A minibinder against an Lrp/AsnC family regulator

The starting design is a 67-residue minibinder that lays its first strand along a strand of its target, an Lrp/AsnC family transcriptional regulator from the Acinetobacter calcoaceticus/baumannii complex. All structures here are computed models, and the binding outcomes are predicted from them, not measured.

Target: MDTYDWKIIDLLEKNANLTHQEIGDLIGLSVSQCCRRKKALEDAGIIEGYVAKINKEALGLNIAAIIHISLKKHDEHSRNQMLNYIASENEIHEAISLSGDSDFILKVHVENLNKLYSFVTHKLLVNDFISNVKTHIILKKHKEYNVFNSSDLFS

Starting binder: GKKAEFIIEDEDGNEVASLKITIDGKNPRLSKTVNEDVDDEELIEEAKEILEEFVEAFEELVEELEN

This is the structural model for those sequences.
Amino acid sequence: MDTYDWKIIDLLEKNANLTHQEIGDLIGLSVSQCCRRKKALEDAGIIEGYVAKINKEALGLNIAAIIHISLKKHDEHSRNQMLNYIASENEIHEAISLSGDSDFILKVHVENLNKLYSFVTHKLLVNDFISNVKTHIILKKHKEYNVFNSSDLFS
Amino acid sequence: GKKAEFIIEDEDGNEVASLKITIDGKNPRLSKTVNEDVDDEELIEEAKEILEEFVEAFEELVEELEN
Repeated sequence: MDTYDWKIIDLLEKNANLTHQEIGDLIGLSVSQCCRRKKALEDAGIIEGYVAKINKEALGLNIAAIIHISLKKHDEHSRNQMLNYIASENEIHEAISLSGDSDFILKVHVENLNKLYSFVTHKLLVNDFISNVKTHIILKKHKEYNVFNSSDLFS
Repeated sequence: GKKAEFIIEDEDGNEVASLKITIDGKNPRLSKTVNEDVDDEELIEEAKEILEEFVEAFEELVEELEN
């Protein structure tokens, strides 16, 4: 990967709707070079895909929460039970395994506080493999999904 | 028993209020705290309203466990 490839990545992270012409005008490449380089980044798996960023409040999902899960037992069986549950539950938007005090962190978006309470008490806590659920209600988001800034990776 | 905690935080991640539910058989328990040290009266009142909704939901849970 060269400087042009990194510039393409930076532009697409900010606006994936840019045309090859727009990219080329911004970084000083021909349309055909931008097309070939973008395709190569996709074929190499460096660009994994494209998704719409959705305003969840516009869909009526007004409550965001971060949920810390403690398993009853810290063994492979309990971990697999939790992973299977996570895979089956549509209200869980993100899940991360941890090596610290919590075993998992979940990110959920629900309609209202009653739905959040019900999710924790009637869906999470009913599982025999979960011992403790600690929920942080998000009042304000300071930064959302921007996984990479390529300049920070190479500074 | 099992525990559920709900934590209400300000924009800087400081705890404003919390509610803890402990389920131990048919003896559910609830405790709540409000951090009156927070220098934002509107935020404290908003947190208290949220706690009130959860207390009402807890009362419904208690009725379910008793039946």

Binder residues K3, E5 and I7 make backbone hydrogen bonds along the target from S131 to I137. Beside them, the binder's F6, I21 and one face of its helix cover a target patch around L113 and Y117. Below, residues numbered above 100 belong to the target, and the rest to the binder.

The first mutant is K2N+D10V. K2 lies against L125 and hydrogen-bonds to the backbone of L125 and N127, while D10 only grazes L139. Predicted affinity decreases sharply. No reliable pose emerges, so contacts cannot tell us which replacement is responsible.

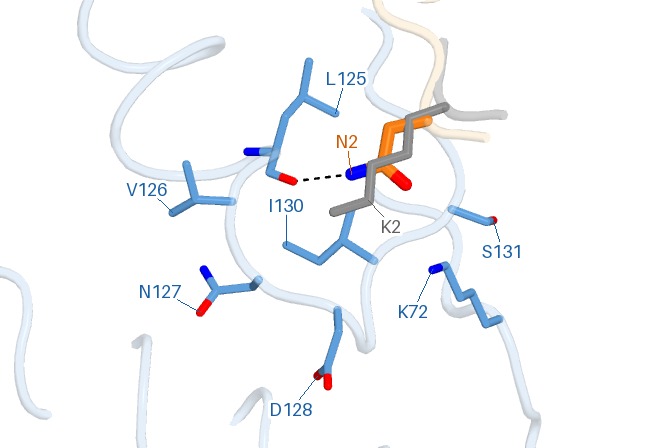
K2N near target L125 and N127, with the old side chain gray, the new one orange and target residues blue. Only one of the repeated predictions is pictured each time, with dashes for its possible hydrogen bonds; some don't hold up in repeat predictions, and the text doesn't count them.

F6N+E9M changes F6, which rests on Y117, V120 and T135, and E9, which hydrogen-bonds to H136. This mutant is expected to be a much weaker binder. It too has no dependable pose, though losing a ring from a largely nonpolar site is a plausible cause.

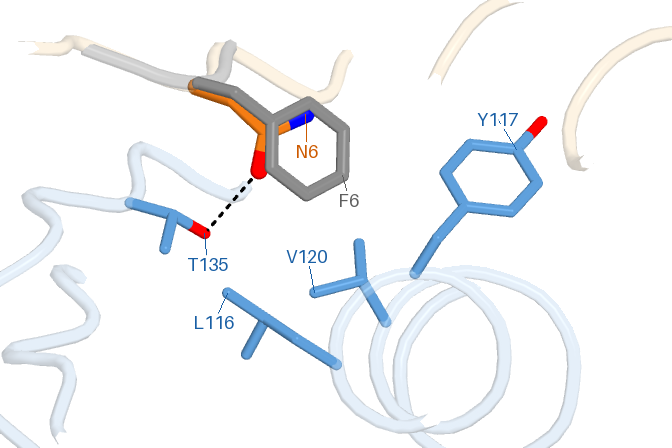
F6N among target L116, Y117, V120 and T135.

F6L+F54D replaces the same ring along with F54, which covers L113, Y117 and I137 from the helix. The pair is predicted to bind far more weakly. Its placement is uncertain, but burying a carboxylate there would probably be costly, and the smaller residue at 6 may contribute.

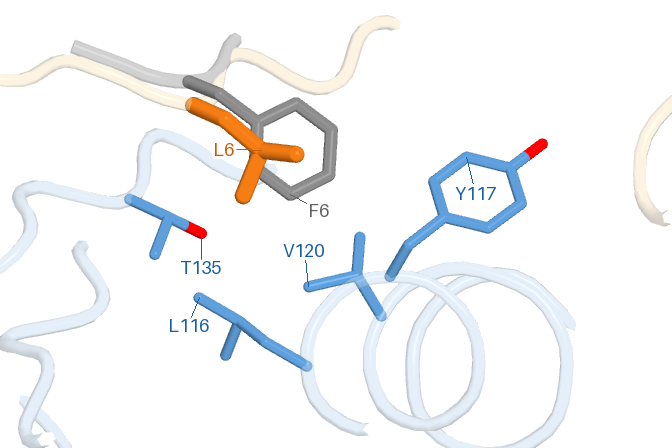
F6L with target L116, Y117, V120 and T135.

In K3E+I7L, both old residues pair with the target's backbone, and I7 also leans on K134 and H136. Predicted affinity decreases. Those contacts all survive and A4 gains L125, so the cause is not evident; leucine's lower preference for strands is one possibility.

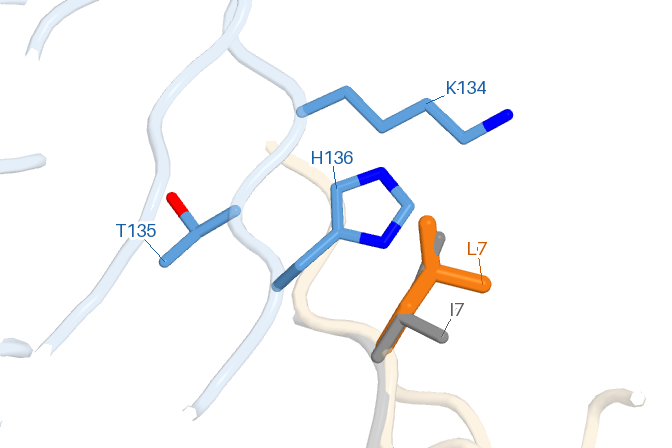
I7L beside target K134, T135 and H136.

F54L+L61F moves a ring along the helix, from 54, over L113, Y117 and I137, to 61, where leucine only brushes Y117 and H122. The mutant is predicted to bind more tightly and becomes the parent sequence. L54 keeps just L113, F61 and F58 now meet Y117, and E11 hydrogen-bonds to the K141 backbone. The helix may sit better this way, though the credit cannot be divided.

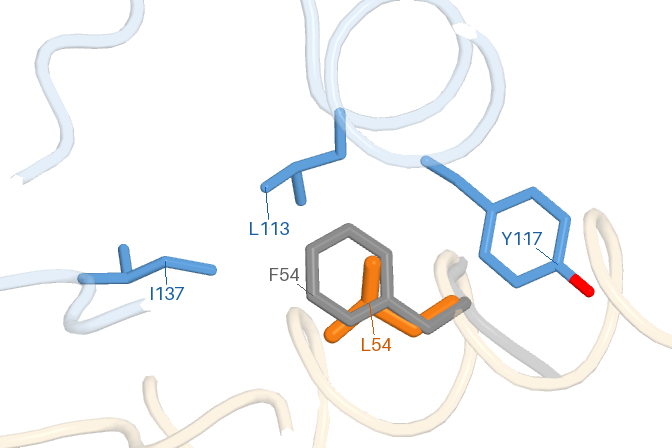
F54L near target L113, Y117 and I137, with the old binder laid onto the new pose.

Next comes E49D+I50M. E49 has no lasting target contact, whereas I50 touches L113 and L139. Predicted affinity increases, and both replacements are carried forward. M50 adds I137 while D49 stays out of the interface, suggesting that the longer, flexible methionine fills this hydrophobic patch better.

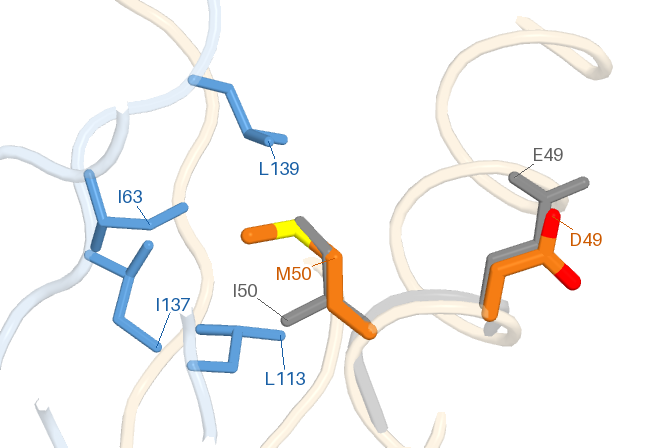
I50M and E49D with target L113, I137 and L139.

E5D+M50F shortens E5, which pairs with V133 and T135 and lies against K134, and puts a ring where M50 meets L113, I137 and L139. The result is expected to be a weaker binder. Both positions keep their partners, but E11 loses its bond to K141. Perhaps the rigid ring shifts the binder a little.

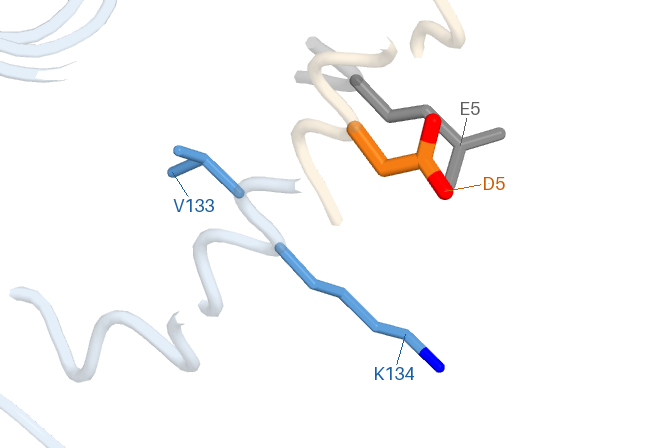
E5D beside target V133 and K134.

With F6L+E9Q, the residues replaced are the ring on Y117, V120 and T135 and the glutamate bonded to H136 and the I137 backbone. Predicted affinity decreases greatly. L6 touches L116 and T135 but gives up Y117 and V120, while Q9 keeps H136 and loses the backbone bond. Leucine seems to fill the ring's site poorly, consistent with the earlier F6L mutant.

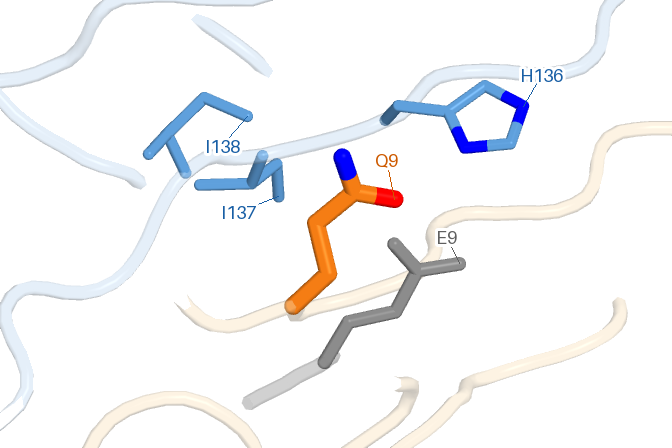
E9Q alongside target H136, I137 and I138.

K3E+F6D puts acids at K3, paired with S131 and V133, and at F6, on Y117, V120 and T135. It is predicted to bind much more weakly. E3 preserves the pairing, but D6 hardly reaches the target and L54 leaves L113. A short, charged group in a nonpolar site is the likelier cause.

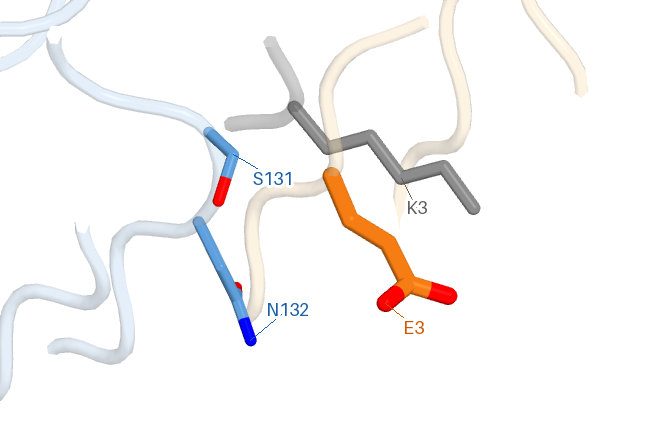
K3E next to target S131 and N132.

D10Y+E64Q alters D10, at the edge of L139, and E64, which hydrogen-bonds to H122. Here there is a large decrease in predicted affinity. Y10 lies against K141, E11 loses its bond there, Q64 only skims H122, and F61 comes off that histidine. Disturbance at either end of the interface could account for it.

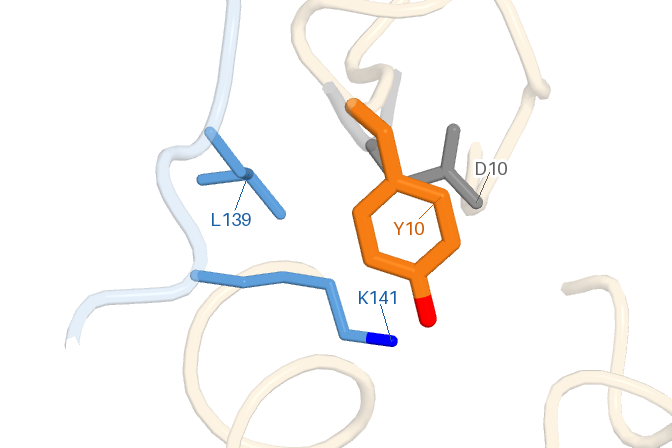
D10Y with target L139 and K141.

In D10R+L54V, the same aspartate near L139 changes together with the leucine on L113. This is expected to be a far weaker binder. R10 merely brushes I138 and L139, and V54 trades L113 for Y117. Valine suits helices poorly, but D10 may also support the binder's own structure in a way that target contacts do not reveal.

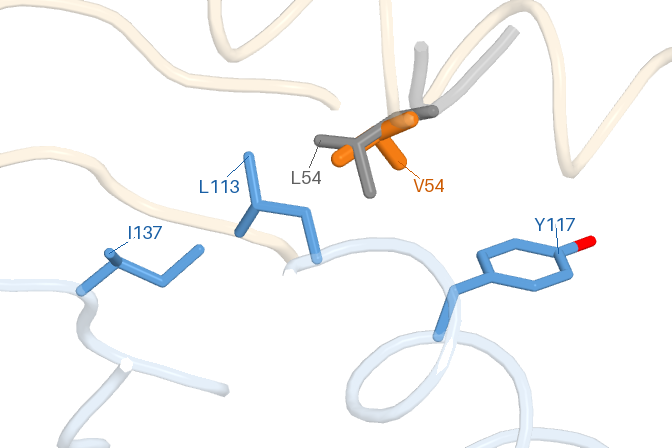
L54V facing target L113, Y117 and I137.

I21T+L54F replaces the second strand's contact with Y117 and restores the ring where L54 meets L113. Predicted affinity decreases. F54 regains Y117 and I137, but T21 nearly lets go of Y117 and I8 loses I137. Lost nonpolar cover at 21 or crowding at 54 could be responsible.

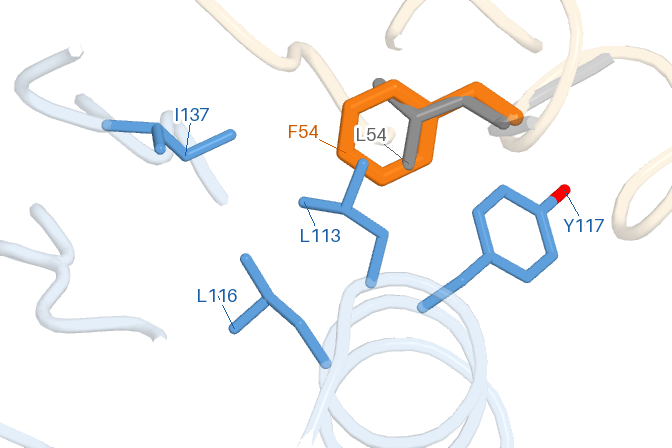
L54F among target L113, L116, Y117 and I137.

A57L+F58S changes neighbouring helix residues that both rest on Y117. The mutant is expected to be a stronger binder and takes over as the parent sequence. L57 spans N114 and Y117, S58 hydrogen-bonds to Y117, and F61 adds T121. Together they probably suit the dual character of tyrosine, offering it both nonpolar cover and a polar partner.

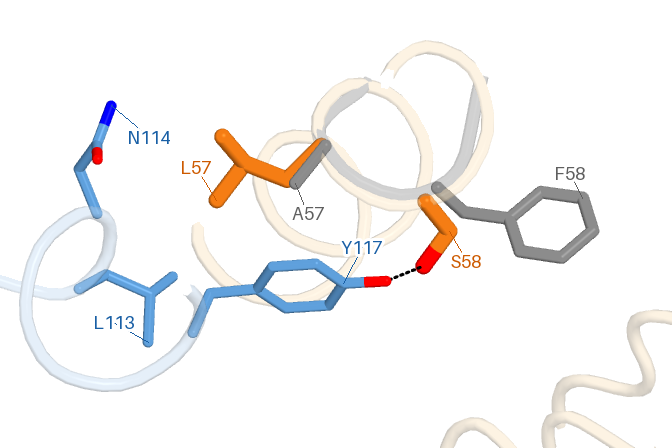
A57L and F58S by target L113, N114 and Y117, with the old binder laid onto the new pose.

E9S+E41P removes the glutamate side chain bonded to H136 and another with no steady target contact. Predicted affinity is about the same, and the parent sequence stays. S9 loses H136 but retains the backbone bonds to I137 and L139, which suggests that the main chain matters more here.

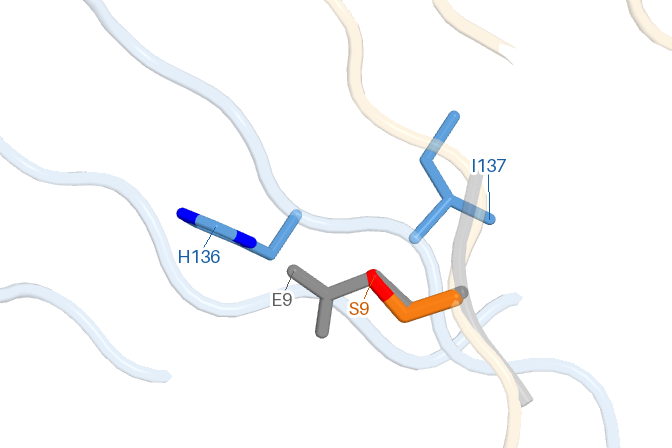
E9S beside target H136 and I137.

K3E+E5D changes paired strand residues that lie against N132 and K134, respectively. Predicted affinity hardly moves, and neither replacement is kept. The backbone bonds persist, with only the N132 contact lost. This tolerance points to I7L, M50F and F6D as the likelier liabilities in earlier mutants, although the parent sequence has since changed.

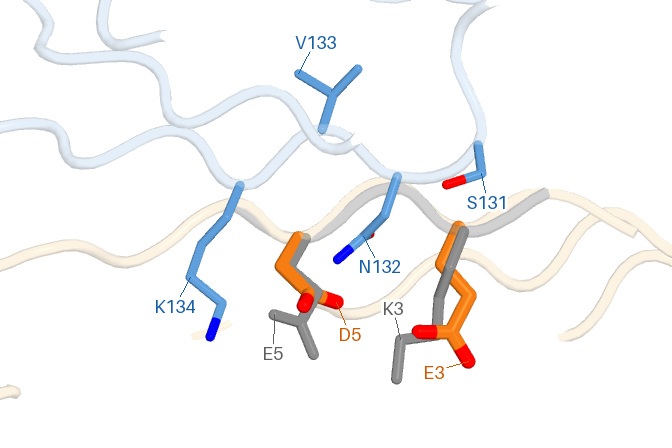
K3E and E5D along target S131, N132, V133 and K134.

L54F+L57A returns two leucines, one on L113 and the other on N114 and Y117, to their starting identities. The mutant is predicted to bind more weakly. A57 loses N114, and as F54 reaches I137, M50 comes off it. Again the ring may be displacing a neighbour, though the smaller residue at 57 could matter as much.

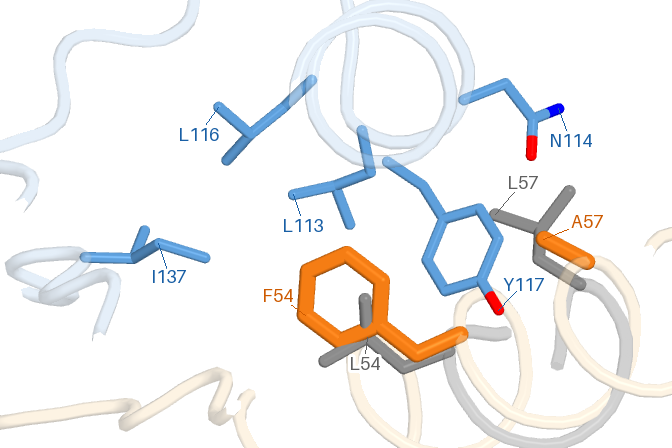
L54F and L57A with target L113, N114, Y117 and I137.

In K3R+F61L, the old lysine touches N132 and the old ring covers Y117 and T121. Predicted affinity is essentially unchanged, so the parent sequence stands. R3 keeps its backbone pairing, L61 holds only T121, and E64 loses its bond to H122. Apparently neither that bond nor the ring at 61 is essential in this setting.

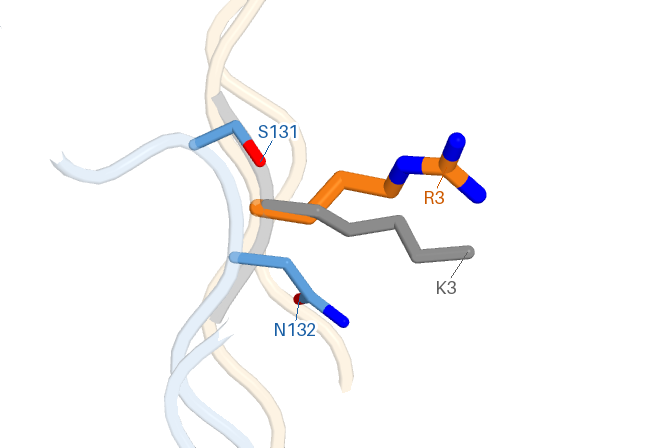
K3R near target S131 and N132.

G1Y+L57S replaces the terminal glycine, which grazes S131, and the leucine across N114 and Y117. Predicted affinity decreases. Y1 gains nothing, while S57 hydrogen-bonds to N114 and still touches Y117; however, S58 loses its bond to Y117 and M50 leaves I137. Leucine's bulk likely seats the helix better than a small residue does.

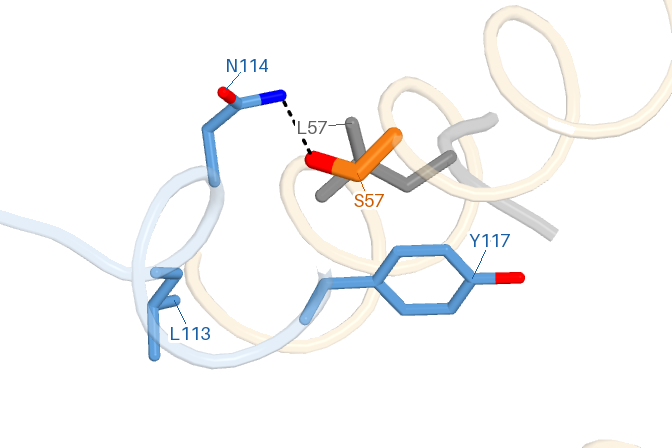
L57S against target L113, N114 and Y117.

The best design is therefore the parent sequence carrying E49D+I50M+F54L+A57L+F58S+L61F. It is predicted to bind far more tightly than the start, with a confidently modelled interface.

Final binder: GKKAEFIIEDEDGNEVASLKITIDGKNPRLSKTVNEDVDDEELIEEAKDMLEELVELSEEFVEELEN

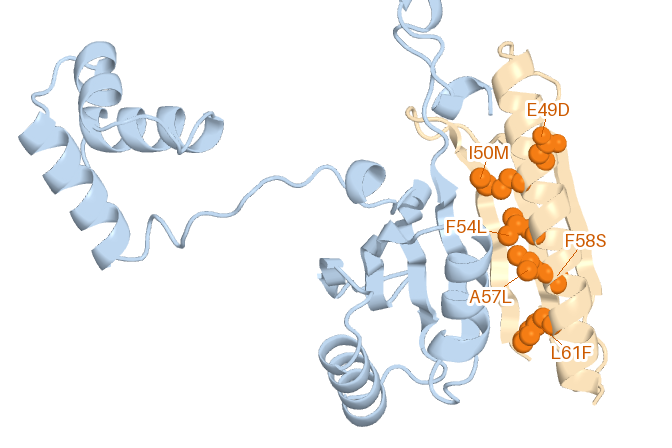
The final complex, with the target pale blue, the binder pale orange and side chains that differ from the start as orange spheres.

For this target, the predictions favor a binder strand whose positions 3, 5, 7 and 9 pair with the backbone from S131 to L139. Side chains at 3, 5 and 9 have some latitude, while isoleucine appears preferable at 7. Phenylalanine at 6, against Y117, V120 and T135, is worth keeping, as is D10: every mutant changing either has much lower predicted affinity, although always alongside a second replacement.

On the helix, the predictions favor flexible nonpolar side chains over L113, I137 and L139, with methionine at 50 and leucine at 54. Around Y117 they favor isoleucine at 21 and leucine at 57 together with serine at 58, while 61 accepts phenylalanine or leucine. They argue against rings at 50 and 54, small residues at 54 or 57, and short polar or acidic side chains in the nonpolar sites at 6 and 54.